The target is PilZ, a pilus assembly protein from Pseudomonadota; the sequence shown may be a single domain of it. The binding site is a helix with hydrophobic side chains flanked by charged ones, together with nearby loops.

Target sequence: MAEEFEEKRRYFRVSDTISLLYTVVNEIQVKQLSHVSRDVLSTCSLAAALEVLNQEAAALAPRLDRRDPEMFEYLKILDNKINLIVQSLAPRQDDFSEQDKREVNLSAAGVAFTNNVAIPVDTLLELRMVLTSCLAVIVAYGRVAQCKDISQDNTEHPYAICVEYVNMKEEDRELLIKHVIKKQMQQLRDKNA

Starting minibinder, 63 residues: QEDEELEREYKIIMRAAKSVYEEWMAEIKESDDDDKEEEEEELKEEFKEMMKNYNEMFEAERQ

Predicted complex (target, then binder):
């Protein structure tokens, strides 16, 4: 029963909204690990990094405004200049990035997400995930463990896809674990209001 | 052998949690916020609660 094995790991997973892209791959591609991929250097990585920086800036803004309002106004002008540069460089990135945001359930062992297209069990995927709390983009490989038709509950994304990671580097696993911890702490704070 | 995997998983999670705590504590200490001491205390209590939850779960999984 899926609930039984998920209950043993419930504490170490988190619901999150992240930028997630996938590509179907084969076993040869998984074994070789990706070379420098255009997707790693893609505009998705830039948009994700900027989103994280914007969140950090928003957390700092009230204190900066209180401490030195004149300096804060200057910093806002710099931020506006940066935003203008970004818009000139990546107008397509913003559209693409919004379409890639998904609600997911993340753990160190795998990821579950809803999808508009079914993916057969045992399909190998290359996953690109933006972990905003860690300022990181993870390129992971995984195998679809489950594809469930949930169209009665979700008409926009009628398939729930569960993927188990394969061959994950220890460094990337540590980043995922840190992200889960950070998101759990944030959710604990939100309850404590 | 199964105990070894559980203990390794425990060590990895505890190491990561300590790293997160140190990172956030350093960010608070580097800020010039007047609420700095309050933020430090809140982080300590939140982290303590999370660590308690993790330890209880690992205790339940031990054989």
């Amino acid at each position: 029963m899926a609930e039984e094995f998920e209950e043993k790991r419930r504490y170490f997973r988190v619901s999150d909204t992240i930028s997630l892209l996938y590509t179907v791959v084969n076993e040869i591609q998984v074994k070789q690990l990706s070379h420098v991929s255009r997707d790693v250097l893609s505009t998705c990585s830039l948009a994700a990094a900027l989103e994280v920086l914007n969140q950090e800036a928003a957390a700092l803004a009230p204190r900066l405004d209180r401490r030195d309002p004149e300096m804060f106004e200057y910093l806002k002008i710099l931020d506006n200049k940066i935003n203008l540069i970004v818009q000139s460089l990546a107008p397509r990135q913003d559209d693409f990035s919004e379409q890639d945001k998904r609600e997911v359930n993340l753990s160190a062992a795998g990821v579950a997400f809803t999808n508009n297209v079914a993916i057969p069990v045992d399909t190998l995927l290359e996953l690109r995930m933006v972990l905003t709390s860690c300022l990181a983009v993870i390129v992971a490989y995984g195998r679809v463990a489950q594809c469930k038709d949930i169209s009665q509950d979700n008409t926009e994304h009628p398939y729930a896809i569960c993927v188990e990671y394969v061959n994950m580097k220890e460094e990337d696993r540590e980043l995922l674990i840190k992200h889960v911890i950070k998101k759990q702490m944030q959710q604990l704070r939100d309850k404590n209001a | 052998q199964e105990d070894e995997e559980l203990e390794r998983e425990y060590k990895i999670i505890m190491r990561a949690a300590k790293s997160v705590y140190e990172e956030w504590m350093a960010e608070i200490k580097e800020s010039d916020d007047d609420d700095k001491e309050e933020e430090e205390e809140e982080l300590k209590e939140e982290f303590k609660e999370m660590m308690k939850n993790y330890n209880e779960m690992f205790e339940a999984e031990r054989q």

The binder lays two helices across target I177, I181, M185 and L188 and reaches the loop bearing target Y11 and F12. All structures and binding effects here are computed predictions, not laboratory measurements. Each step makes swaps in the working design, the best binder so far. Residues belong to the binder unless assigned to the target.

## Step 1

What happens with D32->A in the loop and F47->W, M57->I and F58->M in helix 2?

Result: The swaps are predicted to weaken binding and are dropped. F47 rests against target M185, whereas the larger W47 only grazes it. Position 57 shifts from target Y11 to F12, and position 58 loses its faint contact with target Y11. Poorer hydrophobic packing is a plausible cause.

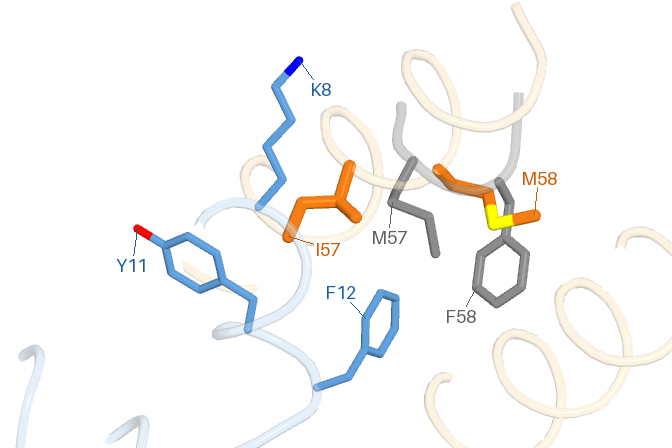
M57->I and F58->M near target Y11 and F12, with old side chains gray, new ones orange and target residues blue. Dashes in these pictures mark polar contacts in a single prediction; a bond that most other predictions lack is treated as absent in the text.

## Step 2

How does E9->M in helix 1 fare alongside M50->V and M57->A in helix 2?

Result: Predicted binding is about the same, so the starting design stays. M9 reaches target Y11 and R173, where glutamate had no lasting contact. The shorter V50, however, gives up methionine's packing against target I181 and M185. Gains on one helix may offset losses on the other.

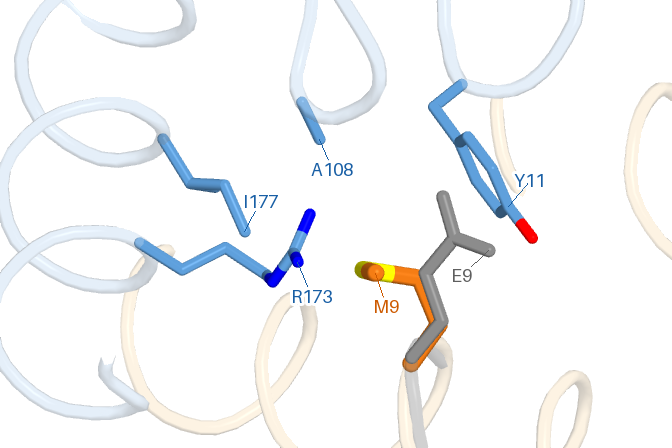
E9->M near target Y11 and R173, with the old binder laid onto the new pose.

## Step 3

What do A16->M in helix 1 and L43->M and F47->I in helix 2 do?

Result: Together they are predicted to weaken binding, and none is kept. M16 adds target E174 and K178 to alanine's contact with target I177, while M43 and I47 both lie against target M185. These broader contacts do not explain the setback.

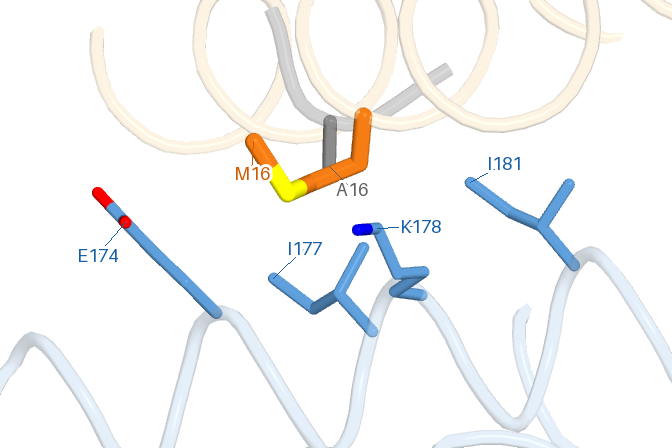
A16->M beside target E174, I177 and K178.

## Step 4

What if L43->M comes with A16->K and V20->I in helix 1?

Result: This set is predicted to weaken binding greatly and is discarded. The binder can no longer be placed reliably, so its new contacts are unknown. Previously, A16 sat against target I177, and V20 among target K178, I181 and K182. Charge repulsion from those lysines or crowding at position 20 could be responsible.

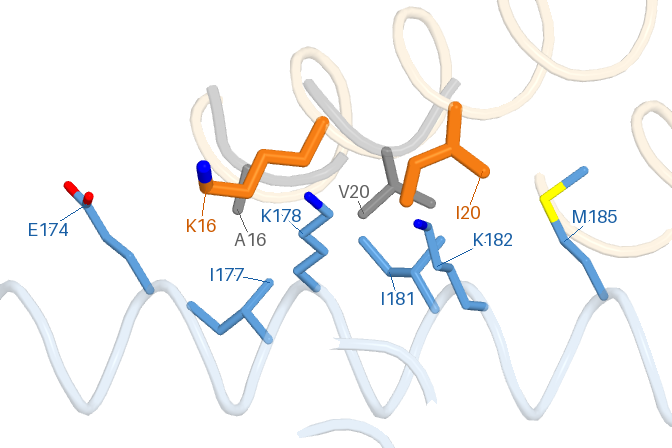
V20->I and A16->K with target I177, K178, I181 and K182.

## Step 5

What comes of pairing E9->M with I12->L, both in helix 1?

Result: The pair is predicted to strengthen binding and enters the working design. L12 settles against target I177, which isoleucine only brushed, and I13 now joins it there. M9 reaches target A108. Better burial of this hydrophobic patch probably helps, though neither swap can be credited alone.

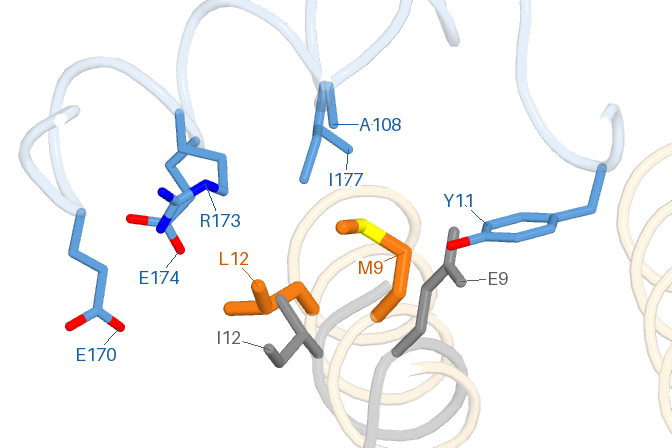
E9->M and I12->L near target A108 and I177.

## Step 6

How does binding respond to K29->R in helix 1 with E46->I and E61->A in helix 2?

Result: The prediction hardly changes, and the working design stands. Position 46 trades its salt bridge to target R189 for added packing against target L188, while S19 loses its hydrogen bond to target K178. The hydrophobic gains may balance the polar losses. R29 and A61 make no lasting contact.

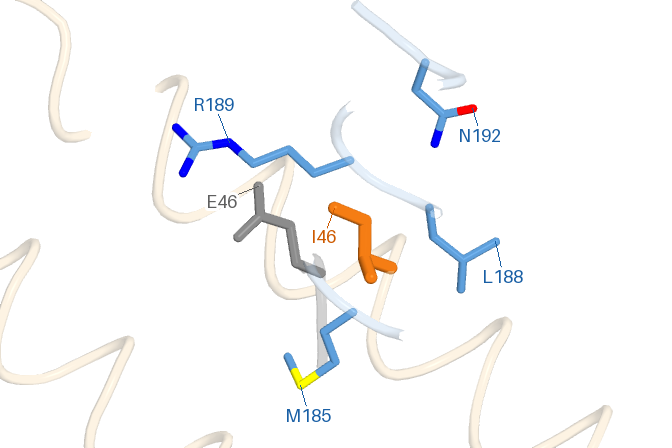
E46->I beside target M185, L188 and R189.

## Step 7

What follows from L43->N, M57->A and E61->A, all in helix 2?

Result: Binding is predicted to weaken sharply, so the swaps are dropped. N43 gains a hydrogen bond to target R189, but A57 loses methionine's contact with target Y11, and A61 also falls out of reach. Releasing the target loop may be costly; in step 2, where A57 was tolerated, it still touched target F12.

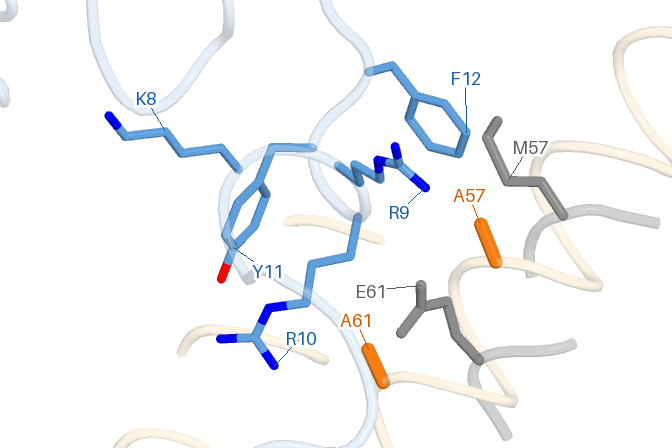
M57->A and E61->A near target K8, R9 and Y11.

## Step 8

What about E2->Q and L12->H in helix 1, plus F58->N in helix 2?

Result: They are predicted to weaken binding greatly and are set aside. H12 still meets target I177, adds target R173 and hydrogen-bonds to target E170, so the contacts offer no clear explanation. A polar ring may cover a hydrophobic patch less well than leucine. Q2 and N58 lack steady target contacts but could affect the binder's fold.

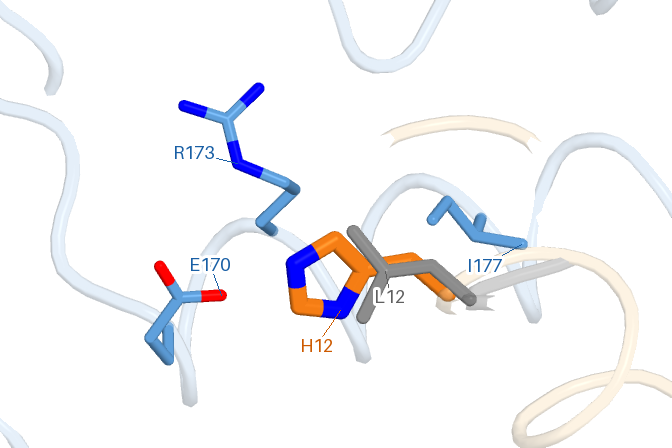
L12->H among target E170, R173 and I177.

## Step 9

Where do I13->F in helix 1 and M57->Y and F58->L in helix 2 lead?

Result: Predicted binding stays roughly level, and nothing is carried forward. Y57 hydrogen-bonds to the backbone of target R9, R10 and Y11, and F13 extends to target I181. Meanwhile, Y54 loses its packing against target I181 and its hydrogen bond to target Q184. The new rings seem to redistribute contact without a net gain.

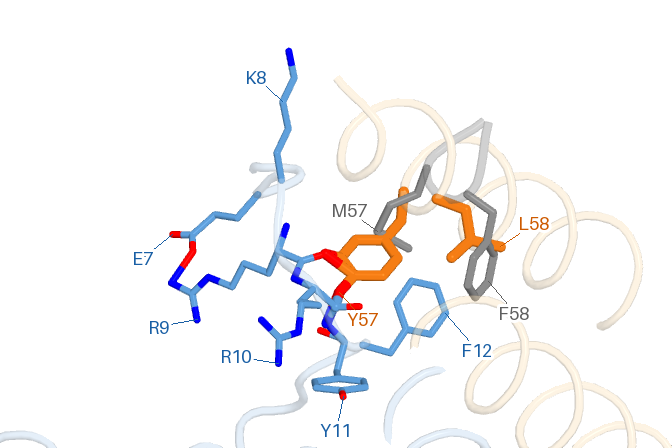
M57->Y and F58->L along target R9, R10, Y11 and F12.

## Step 10

What is the effect of E2->L and R15->K in helix 1, D32->R in the loop and M50->F in helix 2?

Result: A large weakening of binding is predicted, so the working design stays. R15 forms salt bridges with target E170 and E174, but K15 keeps only the latter. F50 retains methionine's partners, target I181 and M185, yet neighboring E46 and Y54 lose packing. Reduced charge pairing and crowding by the ring may both contribute.

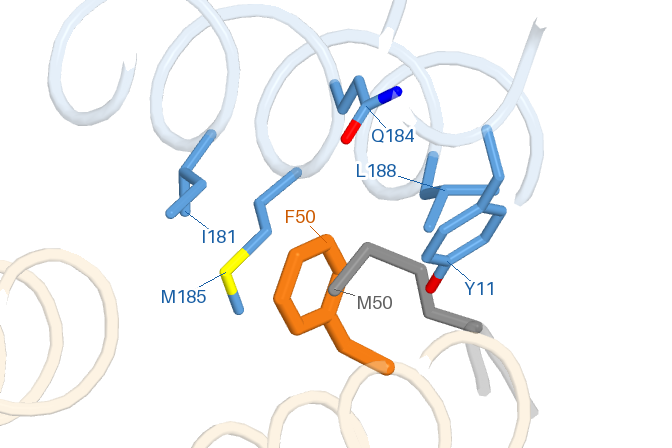
M50->F beside target I181, Q184 and M185.

## Step 11

How do I13->T and A16->L, a turn apart in helix 1, play out?

Result: They leave predicted binding essentially unchanged and are not kept. L16 spans target E174 and I177, reaching further than alanine. The smaller, polar T13 loses isoleucine's packing against target F12 and I177. The two effects may cancel.

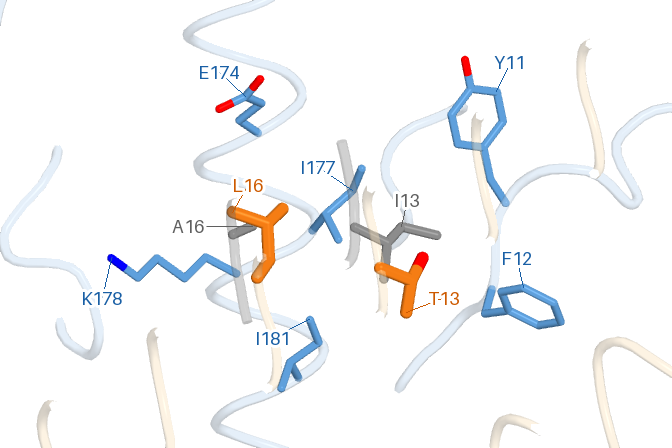
A16->L and I13->T near target F12, E174 and I177.

## Step 12

What if A16->L is combined with W24->Q in helix 1 and E46->I in helix 2?

Result: This combination is predicted to strengthen binding and becomes the working design. L16 lies across target E174, I177 and K178, and I46 covers target M185, L188 and R189. Q24 only skims the surface that tryptophan packed against. Branched hydrophobic side chains plausibly suit both patches, since even charged neighbors have nonpolar stems. Still, L16 and I46 each appeared earlier in a neutral set, so the credit belongs to the group.

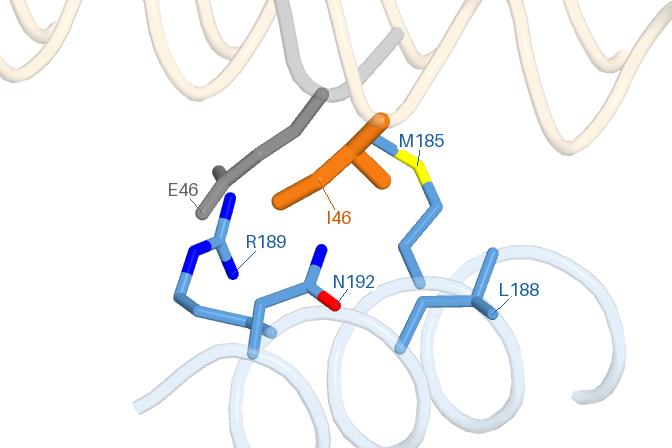
E46->I with target M185, L188 and R189.

## Step 13

What happens when helix 2 takes E40->M, L43->N, Y54->N and E61->A?

Result: Binding is predicted to strengthen, and all four swaps join the working design. N43 hydrogen-bonds to target R189, which leucine hardly reached, and N54 keeps tyrosine's hydrogen bond to target Q184 while shedding the ring's packing. A61 meets target R10, L6 and M9 gain target Y11, and M40 has no steady partner.

Because N43 and A61 also appeared in step 7, their value seems to depend on context, perhaps on keeping M57 or shrinking position 54.

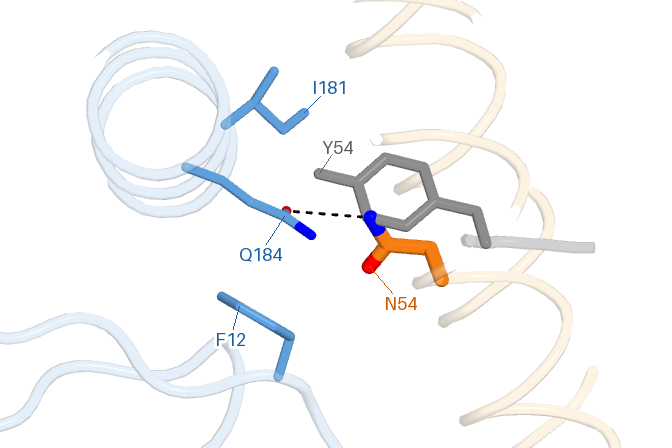
Y54->N near target F12, I181 and Q184.

## Step 14

How does the design fare with K29->R in helix 1 and M50->V and N54->I in helix 2?

Result: The trio is predicted to weaken binding and is dropped. M50 spans target Q184, M185 and L188, whereas V50 reaches only target M185. I54 touches target F12 but cannot hydrogen-bond to target Q184 through its side chain. Binder Y10 also lets go of the target loop, while R29 stays off the interface.

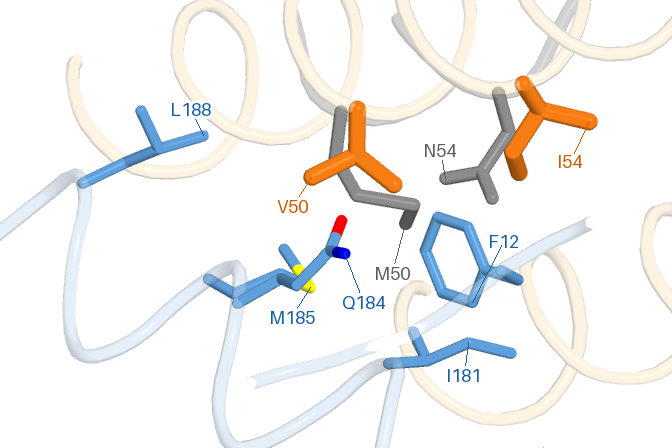
M50->V and N54->I with target F12, Q184, M185 and L188.

## Step 15

What do the rings of L12->H, L16->W and A17->H in helix 1 and I46->W in helix 2 bring?

Result: They are predicted to weaken binding severely, and the working design remains. No dependable binding arrangement emerges. The replaced residues all lay against the target helix: L12 and L16 at target I177, A17 at target I181 and I46 at target M185. The rings may be too bulky or polar there, but no single culprit can be identified.

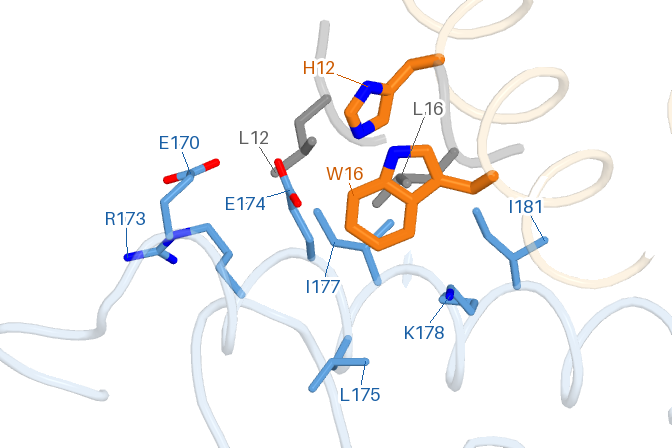
L16->W and L12->H near target E174, I177 and K178.

## Step 16

What do M50->V and N54->I do without K29->R?

Result: The pair alone is predicted to weaken binding and is not kept. V50 again loses target Q184 and L188, and I54 gives up the hydrogen bond to target Q184. L6 and Y10 also leave target Y11. The decline in step 14 therefore does not require K29->R, though the shares of these two swaps remain unresolved.

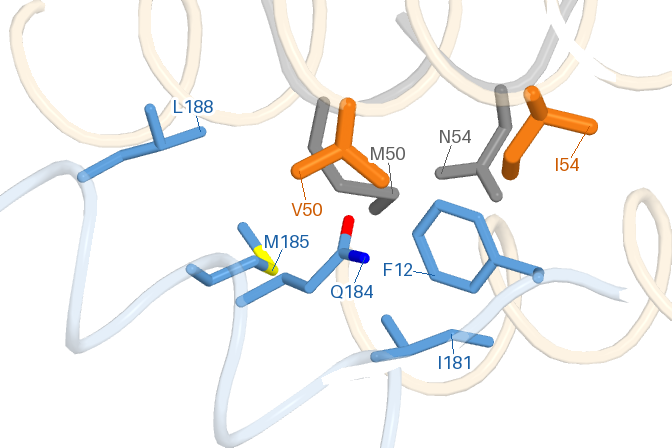
M50->V and N54->I beside target F12, Q184 and M185.

## What the target wants

The best design comes from step 13 and is predicted to bind far more strongly than the start. It carries E9->M, I12->L, A16->L, W24->Q, E40->M, L43->N, E46->I, Y54->N and E61->A.

Final sequence: QEDEELERMYKLIMRLAKSVYEEQMAEIKESDDDDKEEEMEENKEIFKEMMKNNNEMFEAARQ

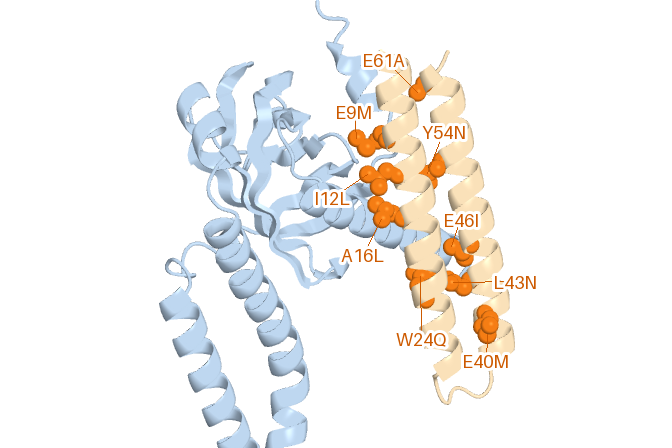
The final complex, with the target pale blue, the binder pale orange and side chains that differ from the start as orange spheres.

The predictions favor a mostly aliphatic face against the target helix. L12, I13 and L16 surround target I177, A17 and V20 meet target I181, and I46, F47 and M50 cover the patch at target M185 and L188. Polar partners line the edge: R15 pairs with target E174, N43 with target R189 and N54 with target Q184. L6, M9, Y10 and M57 hold the loop around target Y11.

The predictions disfavor sets that put histidine at 12 or lysine or tryptophan at 16, release the target loop, or shorten M50 while removing the hydrogen bond at 54. Since every swap came with others, these are lessons about combinations. Extra contacts alone do not ensure stronger predicted binding; the favored pattern is moderately sized hydrophobic side chains in the center and well-placed polar ones at the rim.